The binder covers a patch of a SnoaL-like domain-containing protein from Mycolicibacterium, where helices and neighbouring loops mix hydrophobic side chains with polar and charged ones. The binder is an antibody Fv.

Target sequence: MFSTASQSGFGETFLNRLSDDVTFTATGTSPVAGQYHGKTEYREKVLSRLHDHLATPMRPQLDQMIVDGDWAAVRFHTKGVKGTNGADASMQYCWVMRVAGDQIVEVIGYYDTAKMAGLFA

Starting design: VH: EVQLVESGGGLVQPGRSLKLSCLASGSTSNIHSMKWIRQAPGKGLEWVASIRSDNGNTYYADTVKGRFTISRDNARNTLYLQMTSLRSEDTALYYCAANDIDIFLPPKDFWGPGTVVTVSS VL: EIVLTQSPTTMAASPGEKVTLNCLASSSINYITWYQQKSGASPKLWIYGTSTLASGVPNRFSGSGSGTSYSLAISSMEAEDVATYYCLHNKKSKPYTFGAGTKLELK

Backbone model:
Amino acid sequence: MFSTASQSGFGETFLNRLSDDVTFTATGTSPVAGQYHGKTEYREKVLSRLHDHLATPMRPQLDQMIVDGDWAAVRFHTKGVKGTNGADASMQYCWVMRVAGDQIVEVIGYYDTAKMAGLFA
Amino acid sequence: EVQLVESGGGLVQPGRSLKLSCLASGSTSNIHSMKWIRQAPGKGLEWVASIRSDNGNTYYADTVKGRFTISRDNARNTLYLQMTSLRSEDTALYYCAANDIDIFLPPKDFWGPGTVVTVSS
Amino acid sequence: EIVLTQSPTTMAASPGEKVTLNCLASSSINYITWYQQKSGASPKLWIYGTSTLASGVPNRFSGSGSGTSYSLAISSMEAEDVATYYCLHNKKSKPYTFGAGTKLELK
Repeated sequence: MFSTASQSGFGETFLNRLSDDVTFTATGTSPVAGQYHGKTEYREKVLSRLHDHLATPMRPQLDQMIVDGDWAAVRFHTKGVKGTNGADASMQYCWVMRVAGDQIVEVIGYYDTAKMAGLFA
Repeated sequence: EVQLVESGGGLVQPGRSLKLSCLASGSTSNIHSMKWIRQAPGKGLEWVASIRSDNGNTYYADTVKGRFTISRDNARNTLYLQMTSLRSEDTALYYCAANDIDIFLPPKDFWGPGTVVTVSS
Repeated sequence: EIVLTQSPTTMAASPGEKVTLNCLASSSINYITWYQQKSGASPKLWIYGTSTLASGVPNRFSGSGSGTSYSLAISSMEAEDVATYYCLHNKKSKPYTFGAGTKLELK
């Protein structure tokens, strides 16, 4: 799972790798911060809102993956990301993920909360 | 991949009603929103109405507000446009369109071939 | 509400000529989208985020602009570029605002 994800990055189907019961935590105090339960809530409350505020796709680029058992810490960044309000939303990320079988069951996302807040301004 | 096919157009008299349908097939779970866009003969594109997948919220152009209702039947993968109090200026080719929720890949949108509505006495 | 004014309404160009189509917004906006529509066909996403080409769009196309003034350019006109081009802006509260279109013809 982790080595395959590292080779393809976030590829074309990140949603397909999430378990239906995934727990997604966006840390900090940004407009998308919180804990989301299940793939549907993640899609509706995180992806849909980001989609509304992005003029360009994120296109994540992998920097480093650190693996311990079923857990991975994945550092990646984005470049050239523009908000519909003109903000620069290019930032660095660290997502801590846990897999069970072939699916991601937990994601804890660390990101630039100041830039994320700027995306929603 | 999403395919869209409209139906239900036809010739109607002013003041009457007509219901358009748009059948969606393929990868419909990744749709961010669906919409109706119309094009009068020899004229440009005009957005008519939209519905969001995440919360079901609807939006209407001022020219149709109060007369047209957009709705979606998820079990049938079908988008509807109920049109009432039709006027000659509603004569147009009506397109169904959808856009993809993915924020990591280049944006995709999908269009049907359209269905013709003619409002004439 | 944002109004998009496209100019010219109609333009003709010979093969190999440079083409520039303009889209003027009634107040400052941060990006524009362009659609191409060939006669008898559904519109196609052509340029998004002001300057990024959609999948399958030839590199002879480009987009530029900021504030109230945006443009689509073709570095060398080809017969297959004959179409009507629409600029579009969507805001959170009003999803879609189209310009009236520019019809590009072969001279």

All structures and binding outcomes here are computed rather than measured. Binder residues are marked HC (heavy chain) or LC (light chain), and unmarked residues belong to the target. Numbering runs sequentially along each chain, rather than by an antibody scheme. Each round mutates the current lead, the best design so far, and is judged against it.

Round 1. HC His32, in CDR-H1, hydrogen-bonds to Ser48 and Asp52 and rests against His51. Does mutating HC histidine 32 to serine reduce affinity for the target?

Prediction: Yes, it reduces it. The variant has no reliable binding pose. Serine is probably too short to span these helix residues.

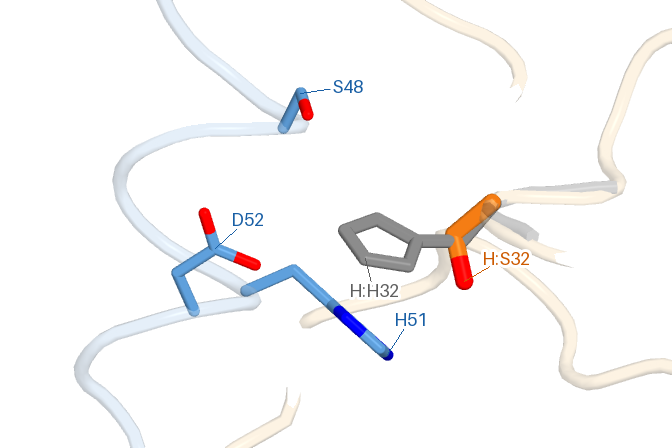
HC histidine 32 to serine beside Ser48, His51 and Asp52, with the old side chain gray, the new one orange and target residues blue. The close-ups each come from a single predicted structure, whose polar contacts are dashed; only those that persist from model to model count as bonds in the text.

Round 2. HC Leu105, in CDR-H3, only grazes Gly11, Glu12 and Pro57. Would you estimate that HC leucine 105 to glutamine strengthens, weakens or preserves binding?

Prediction: Strengthens, by this estimate. Glutamine lies against Gly11 and Glu12 and hydrogen-bonds to the Gly11 backbone, suggesting that this spot suits a polar group. HC Asn30 also gains a bond to Arg43, and HC Phe104 reaches Trp95. The variant becomes the current lead.

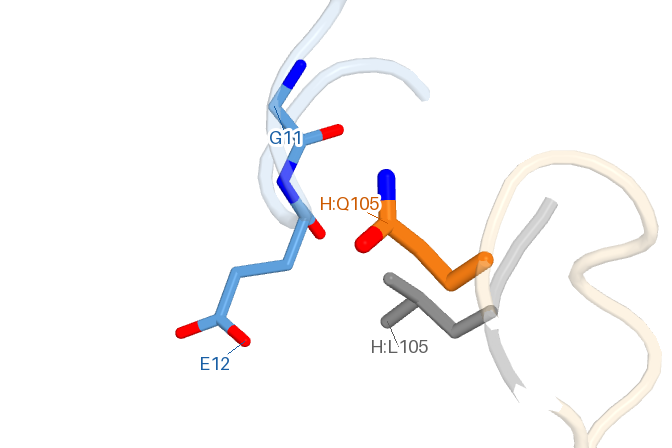
HC leucine 105 to glutamine, with Gly11 and Glu12.

Round 3. HC Ile101, in CDR-H3, sits against Arg43, Leu47 and Ser48. Is HC isoleucine 101 to valine better, worse or a tie?

Prediction: Tie. Valine still covers Leu47 and Ser48, which may be enough, although it misses Arg43 and both HC Arg52 and HC Asp54 lose bonds to Ser48. Isoleucine stays.

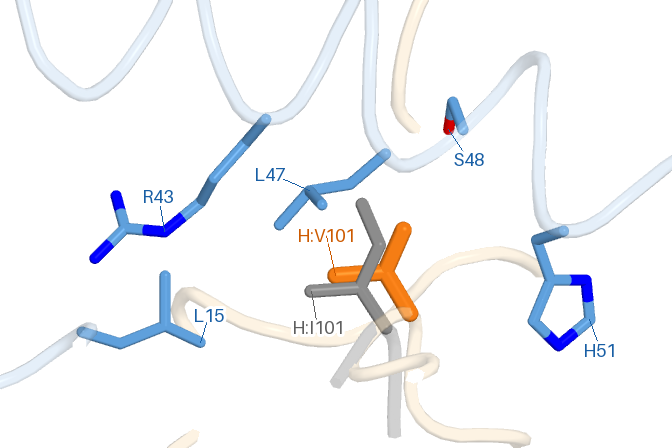
HC isoleucine 101 to valine, with Arg43, Leu47 and Ser48.

Round 4. HC Asn99, in CDR-H3, hydrogen-bonds to His51. Does HC asparagine 99 to phenylalanine reduce affinity?

Prediction: Yes, it reduces it. The ring finds no lasting target contact, and LC Asn30 stops resting against Thr84. Phenylalanine cannot make the bond and may be too bulky here, so asparagine remains.

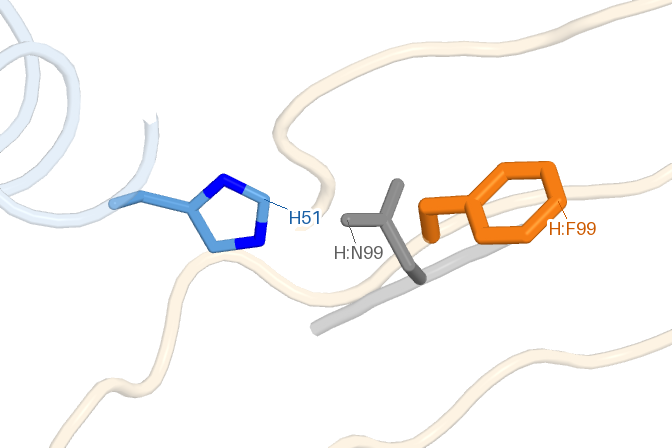
HC asparagine 99 to phenylalanine, with His51.

Round 5. LC Tyr48, a framework residue, lies against Thr56 and Pro57. What is your estimate for LC tyrosine 48 to phenylalanine: stronger, weaker or preserved binding?

Prediction: Much weaker, by this estimate. Phenylalanine keeps only Pro57, while HC Asp54 loses Glu44 and HC Phe104 loses Trp95. Removing the hydroxyl may shift how the whole Fv sits, though the contacts hardly explain so large a drop.

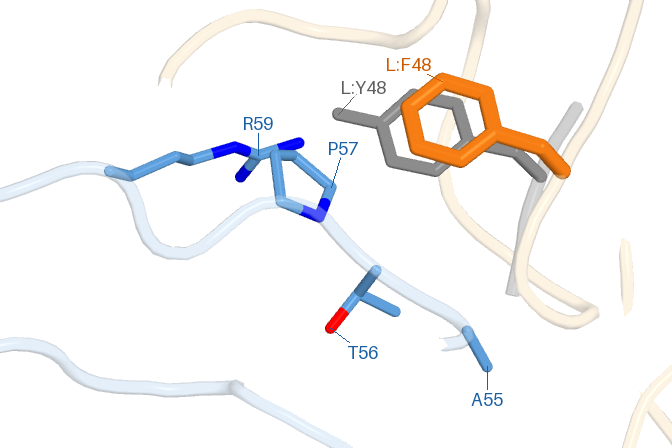
LC tyrosine 48 to phenylalanine, with Thr56 and Pro57.

Round 6. HC Arg52, in CDR-H2, hydrogen-bonds to Ser48 and forms a salt bridge with Asp52. Which tag fits HC arginine 52 to lysine: better, worse or tie?

Prediction: Better. Lysine preserves the positive charge and the salt bridge. The Ser48 bond is absent in this model, as are the HC Asn99 bond to His51 and the LC Asn30 packing against Thr84, so the contacts leave the gain unexplained. Lysine is carried forward.

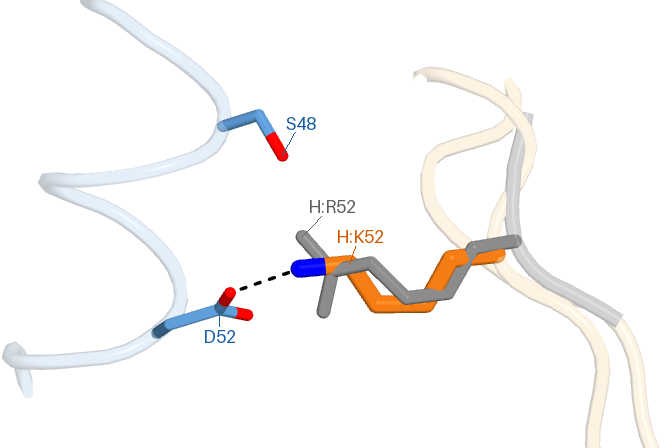
HC arginine 52 to lysine, with Ser48 and Asp52.

Round 7. HC Ile103, in CDR-H3, nestles among Leu47, Leu50, His51, Leu54 and Met58, and its backbone hydrogen-bonds to that of Met58. Does HC isoleucine 103 to glycine reduce affinity?

Prediction: Yes, greatly. No dependable pose emerges. Glycine probably leaves this largely hydrophobic hollow empty and loosens the loop.

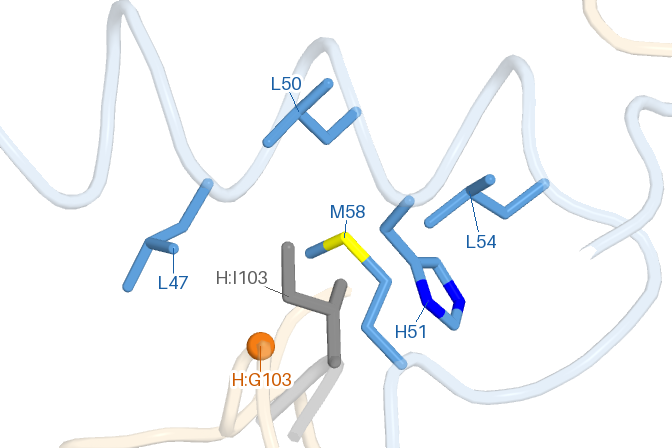
HC isoleucine 103 to glycine, with Leu47, Leu50, His51, Leu54 and Met58.

Round 8. HC Phe104, in CDR-H3, touches Gly11, Leu47, Met58, Pro60 and Trp95. Would you estimate that HC phenylalanine 104 to tyrosine strengthens, weakens or preserves binding?

Prediction: Strengthens, by this estimate. The ring trades Met58 for Phe14, keeps its other neighbours and adds a hydrogen bond to Tyr42. The pocket seems to welcome an aromatic ring with a polar tip. Tyrosine joins the current lead.

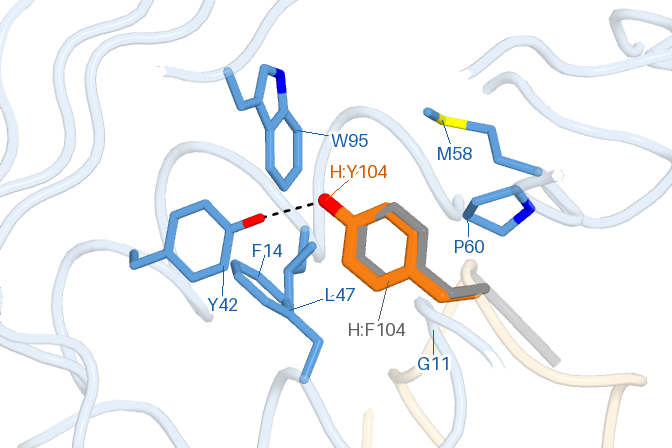
HC phenylalanine 104 to tyrosine, with Phe14, Tyr42, Leu47, Pro60 and Trp95.

Round 9. HC Tyr104 now occupies that pocket, bonded to Tyr42. Is HC tyrosine 104 to arginine better, worse or a tie?

Prediction: Far worse. The model cannot place the binder with confidence. A flexible, charged side chain is likely a poor substitute for a ring among Phe14, Leu47 and Trp95.

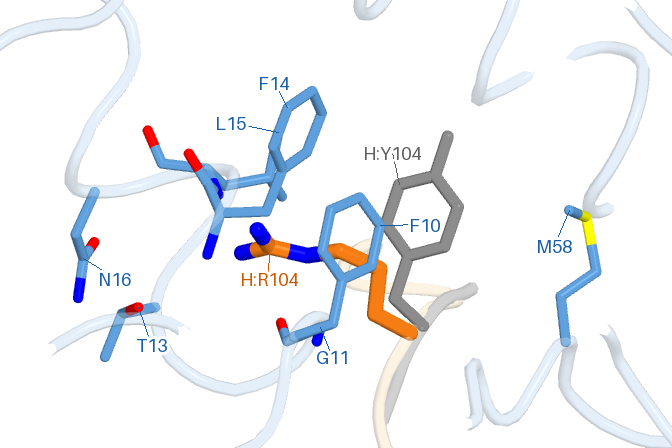
HC tyrosine 104 to arginine, overlaid on the earlier design's pose, with Phe10, Gly11, Phe14, Leu15 and Met58.

Round 10. HC Asp54, in CDR-H2, touches Glu44 and hydrogen-bonds to Ser48. Does HC aspartate 54 to glutamate reduce affinity?

Prediction: Yes, it reduces it. Those contacts survive, but the longer side chain brings its negative charge close to Asp52, and repulsion is the likely cost.

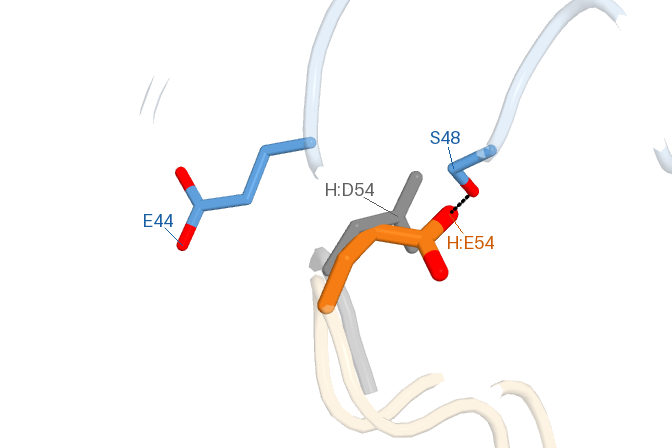
HC aspartate 54 to glutamate, with Glu44 and Ser48.

Round 11. HC Pro106, in CDR-H3, leans on Arg59. What is your estimate for HC proline 106 to phenylalanine: stronger, weaker or preserved binding?

Prediction: Much weaker, by this estimate. Phenylalanine still meets Arg59, but HC Tyr104 leaves Phe14 and Trp95 for Phe10 and the Arg59 backbone. HC Ile103 gains packing against Met58, and HC Asp102 loses Leu15. Proline's rigidity probably holds the loop in shape.

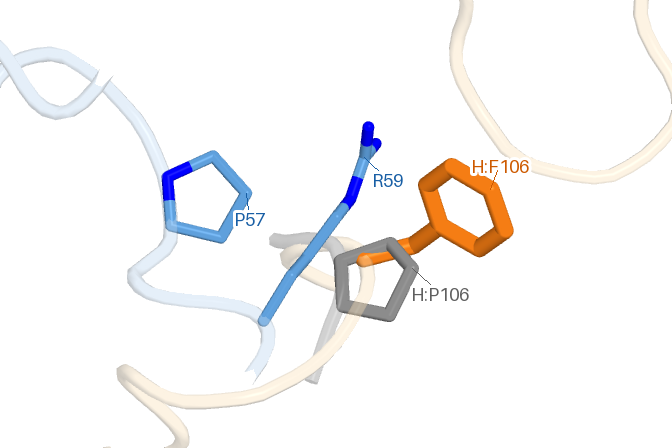
HC proline 106 to phenylalanine, with Pro57 and Arg59.

Round 12. LC Lys92, in CDR-L3, has no consistent target contact in the current lead. Which tag fits LC lysine 92 to asparagine: better, worse or tie?

Prediction: Tie. Asparagine hydrogen-bonds to Thr84, but a bond at the rim may merely replace one to water. Lysine stays.

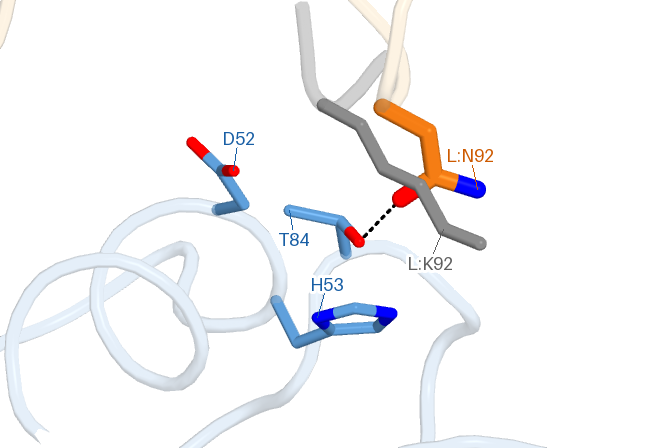
LC lysine 92 to asparagine, with Asp52, His53 and Thr84.

Round 13. HC Ile103 contacts Leu47, Leu50, His51, Leu54 and the Met58 backbone. Does HC isoleucine 103 to leucine reduce affinity?

Prediction: Yes, greatly. Leucine keeps all those partners, and the only contact lost is between LC Tyr48 and Thr56, which does little to explain the drop. Isoleucine's branching next to the backbone may matter for fit or loop shape.

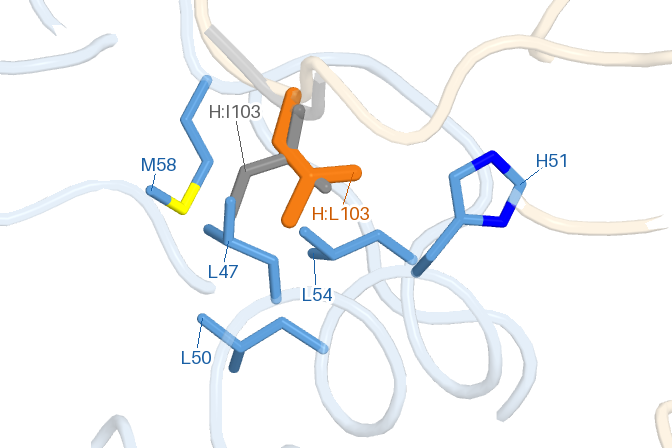
HC isoleucine 103 to leucine, with Leu47, Leu50, His51, Leu54 and Met58.

Round 14. LC Tyr48 still lies against Thr56 and Pro57. Would you estimate that LC tyrosine 48 to threonine strengthens, weakens or preserves binding?

Prediction: Preserves it, by this estimate. Threonine only brushes Ala55 and Pro57, and HC Pro106 loses Arg59. New contacts may compensate: LC Gly49 bonds to the Ala55 backbone, LC Thr52 meets Pro57, and HC Ser29 bonds to Arg43. A ring thus seems dispensable here, though tyrosine is retained.

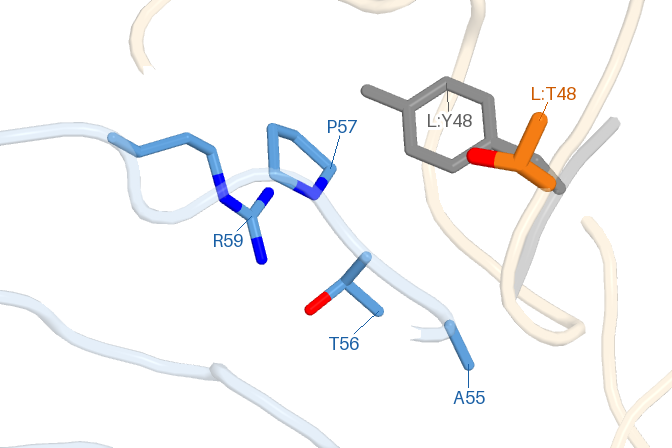
LC tyrosine 48 to threonine, with Ala55, Thr56 and Pro57.

Round 15. HC Asp54 remains against Glu44 and bonded to Ser48. Is HC aspartate 54 to asparagine better, worse or a tie?

Prediction: Tie. Asparagine keeps both contacts and adds a bond to the Glu44 backbone, while LC Tyr48 loses Thr56. Together with round 10, this suggests that a short polar side chain suffices, charged or not. Aspartate stays.

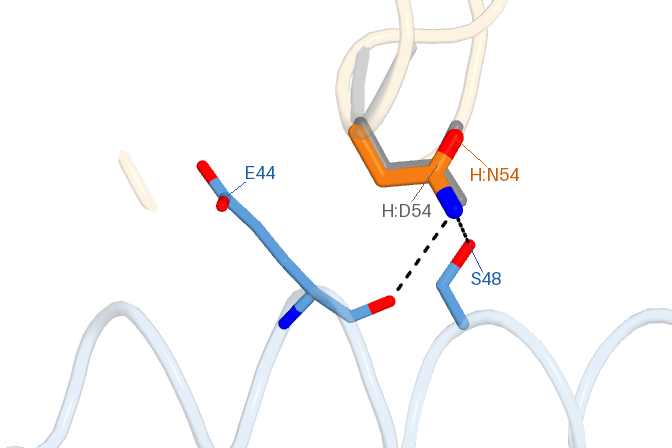
HC aspartate 54 to asparagine, with Glu44 and Ser48.

Round 16. HC Asp102, in CDR-H3, rests against Leu15. Does HC aspartate 102 to threonine reduce affinity?

Prediction: Yes, greatly. Threonine leaves Leu15 and makes a backbone bond to His51, which HC Asn99 also bonds to again. However, HC Asn30, HC His32 and HC Asp100 lose bonds to Arg43, Ser48 and His51 respectively, and HC Asp54 nears the like charge of Asp52. Aspartate may help set the loop's position.

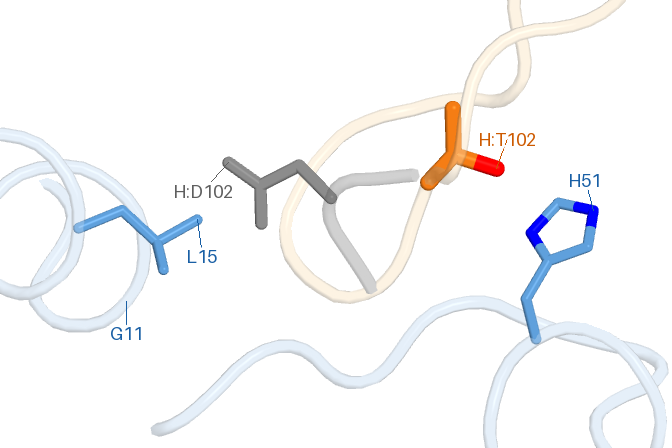
HC aspartate 102 to threonine, with Gly11, Leu15 and His51.

The best design overall carries three mutations: HC leucine 105 to glutamine, HC arginine 52 to lysine and HC phenylalanine 104 to tyrosine. It is predicted to bind far better than the starting design, with a confidently modelled interface in which HC Lys52 does bond to Ser48.

Final design: VH: EVQLVESGGGLVQPGRSLKLSCLASGSTSNIHSMKWIRQAPGKGLEWVASIKSDNGNTYYADTVKGRFTISRDNARNTLYLQMTSLRSEDTALYYCAANDIDIYQPPKDFWGPGTVVTVSS VL: EIVLTQSPTTMAASPGEKVTLNCLASSSINYITWYQQKSGASPKLWIYGTSTLASGVPNRFSGSGSGTSYSLAISSMEAEDVATYYCLHNKKSKPYTFGAGTKLELK

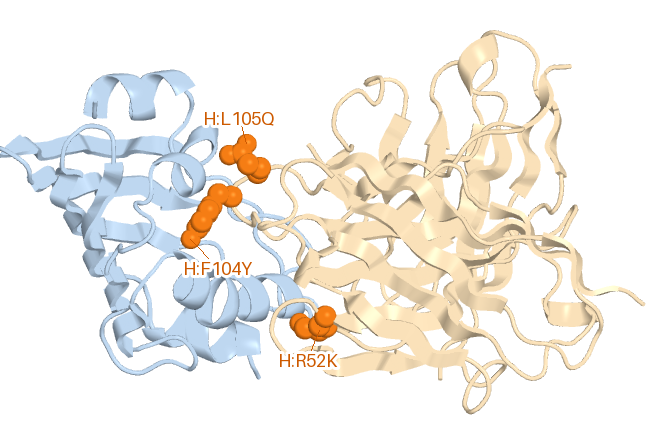
The whole final complex, with the target pale blue, the binder pale orange and side chains that differ from the start as orange spheres.

The predictions favor a binder anchored by CDR-H3: isoleucine at HC 103 among Leu47, Leu50 and Leu54, and an aromatic ring at HC 104 against Trp95, preferably tyrosine to reach Tyr42. Around these they favor aspartate at HC 102, glutamine at HC 105 for the Gly11 backbone, and proline at HC 106. Along the helix, they favor histidine at HC 32, lysine at HC 52 opposite Asp52, and a short polar residue at HC 54. HC 101 tolerates valine, LC 92 asparagine and LC 48 threonine.

They disfavor shrinking or reshaping the HC 103 anchor, putting arginine in the aromatic pocket, extending negative charge toward Asp52, and placing phenylalanine at HC 99, HC 106 or LC 48. Even conservative swaps can carry a large predicted cost on this surface.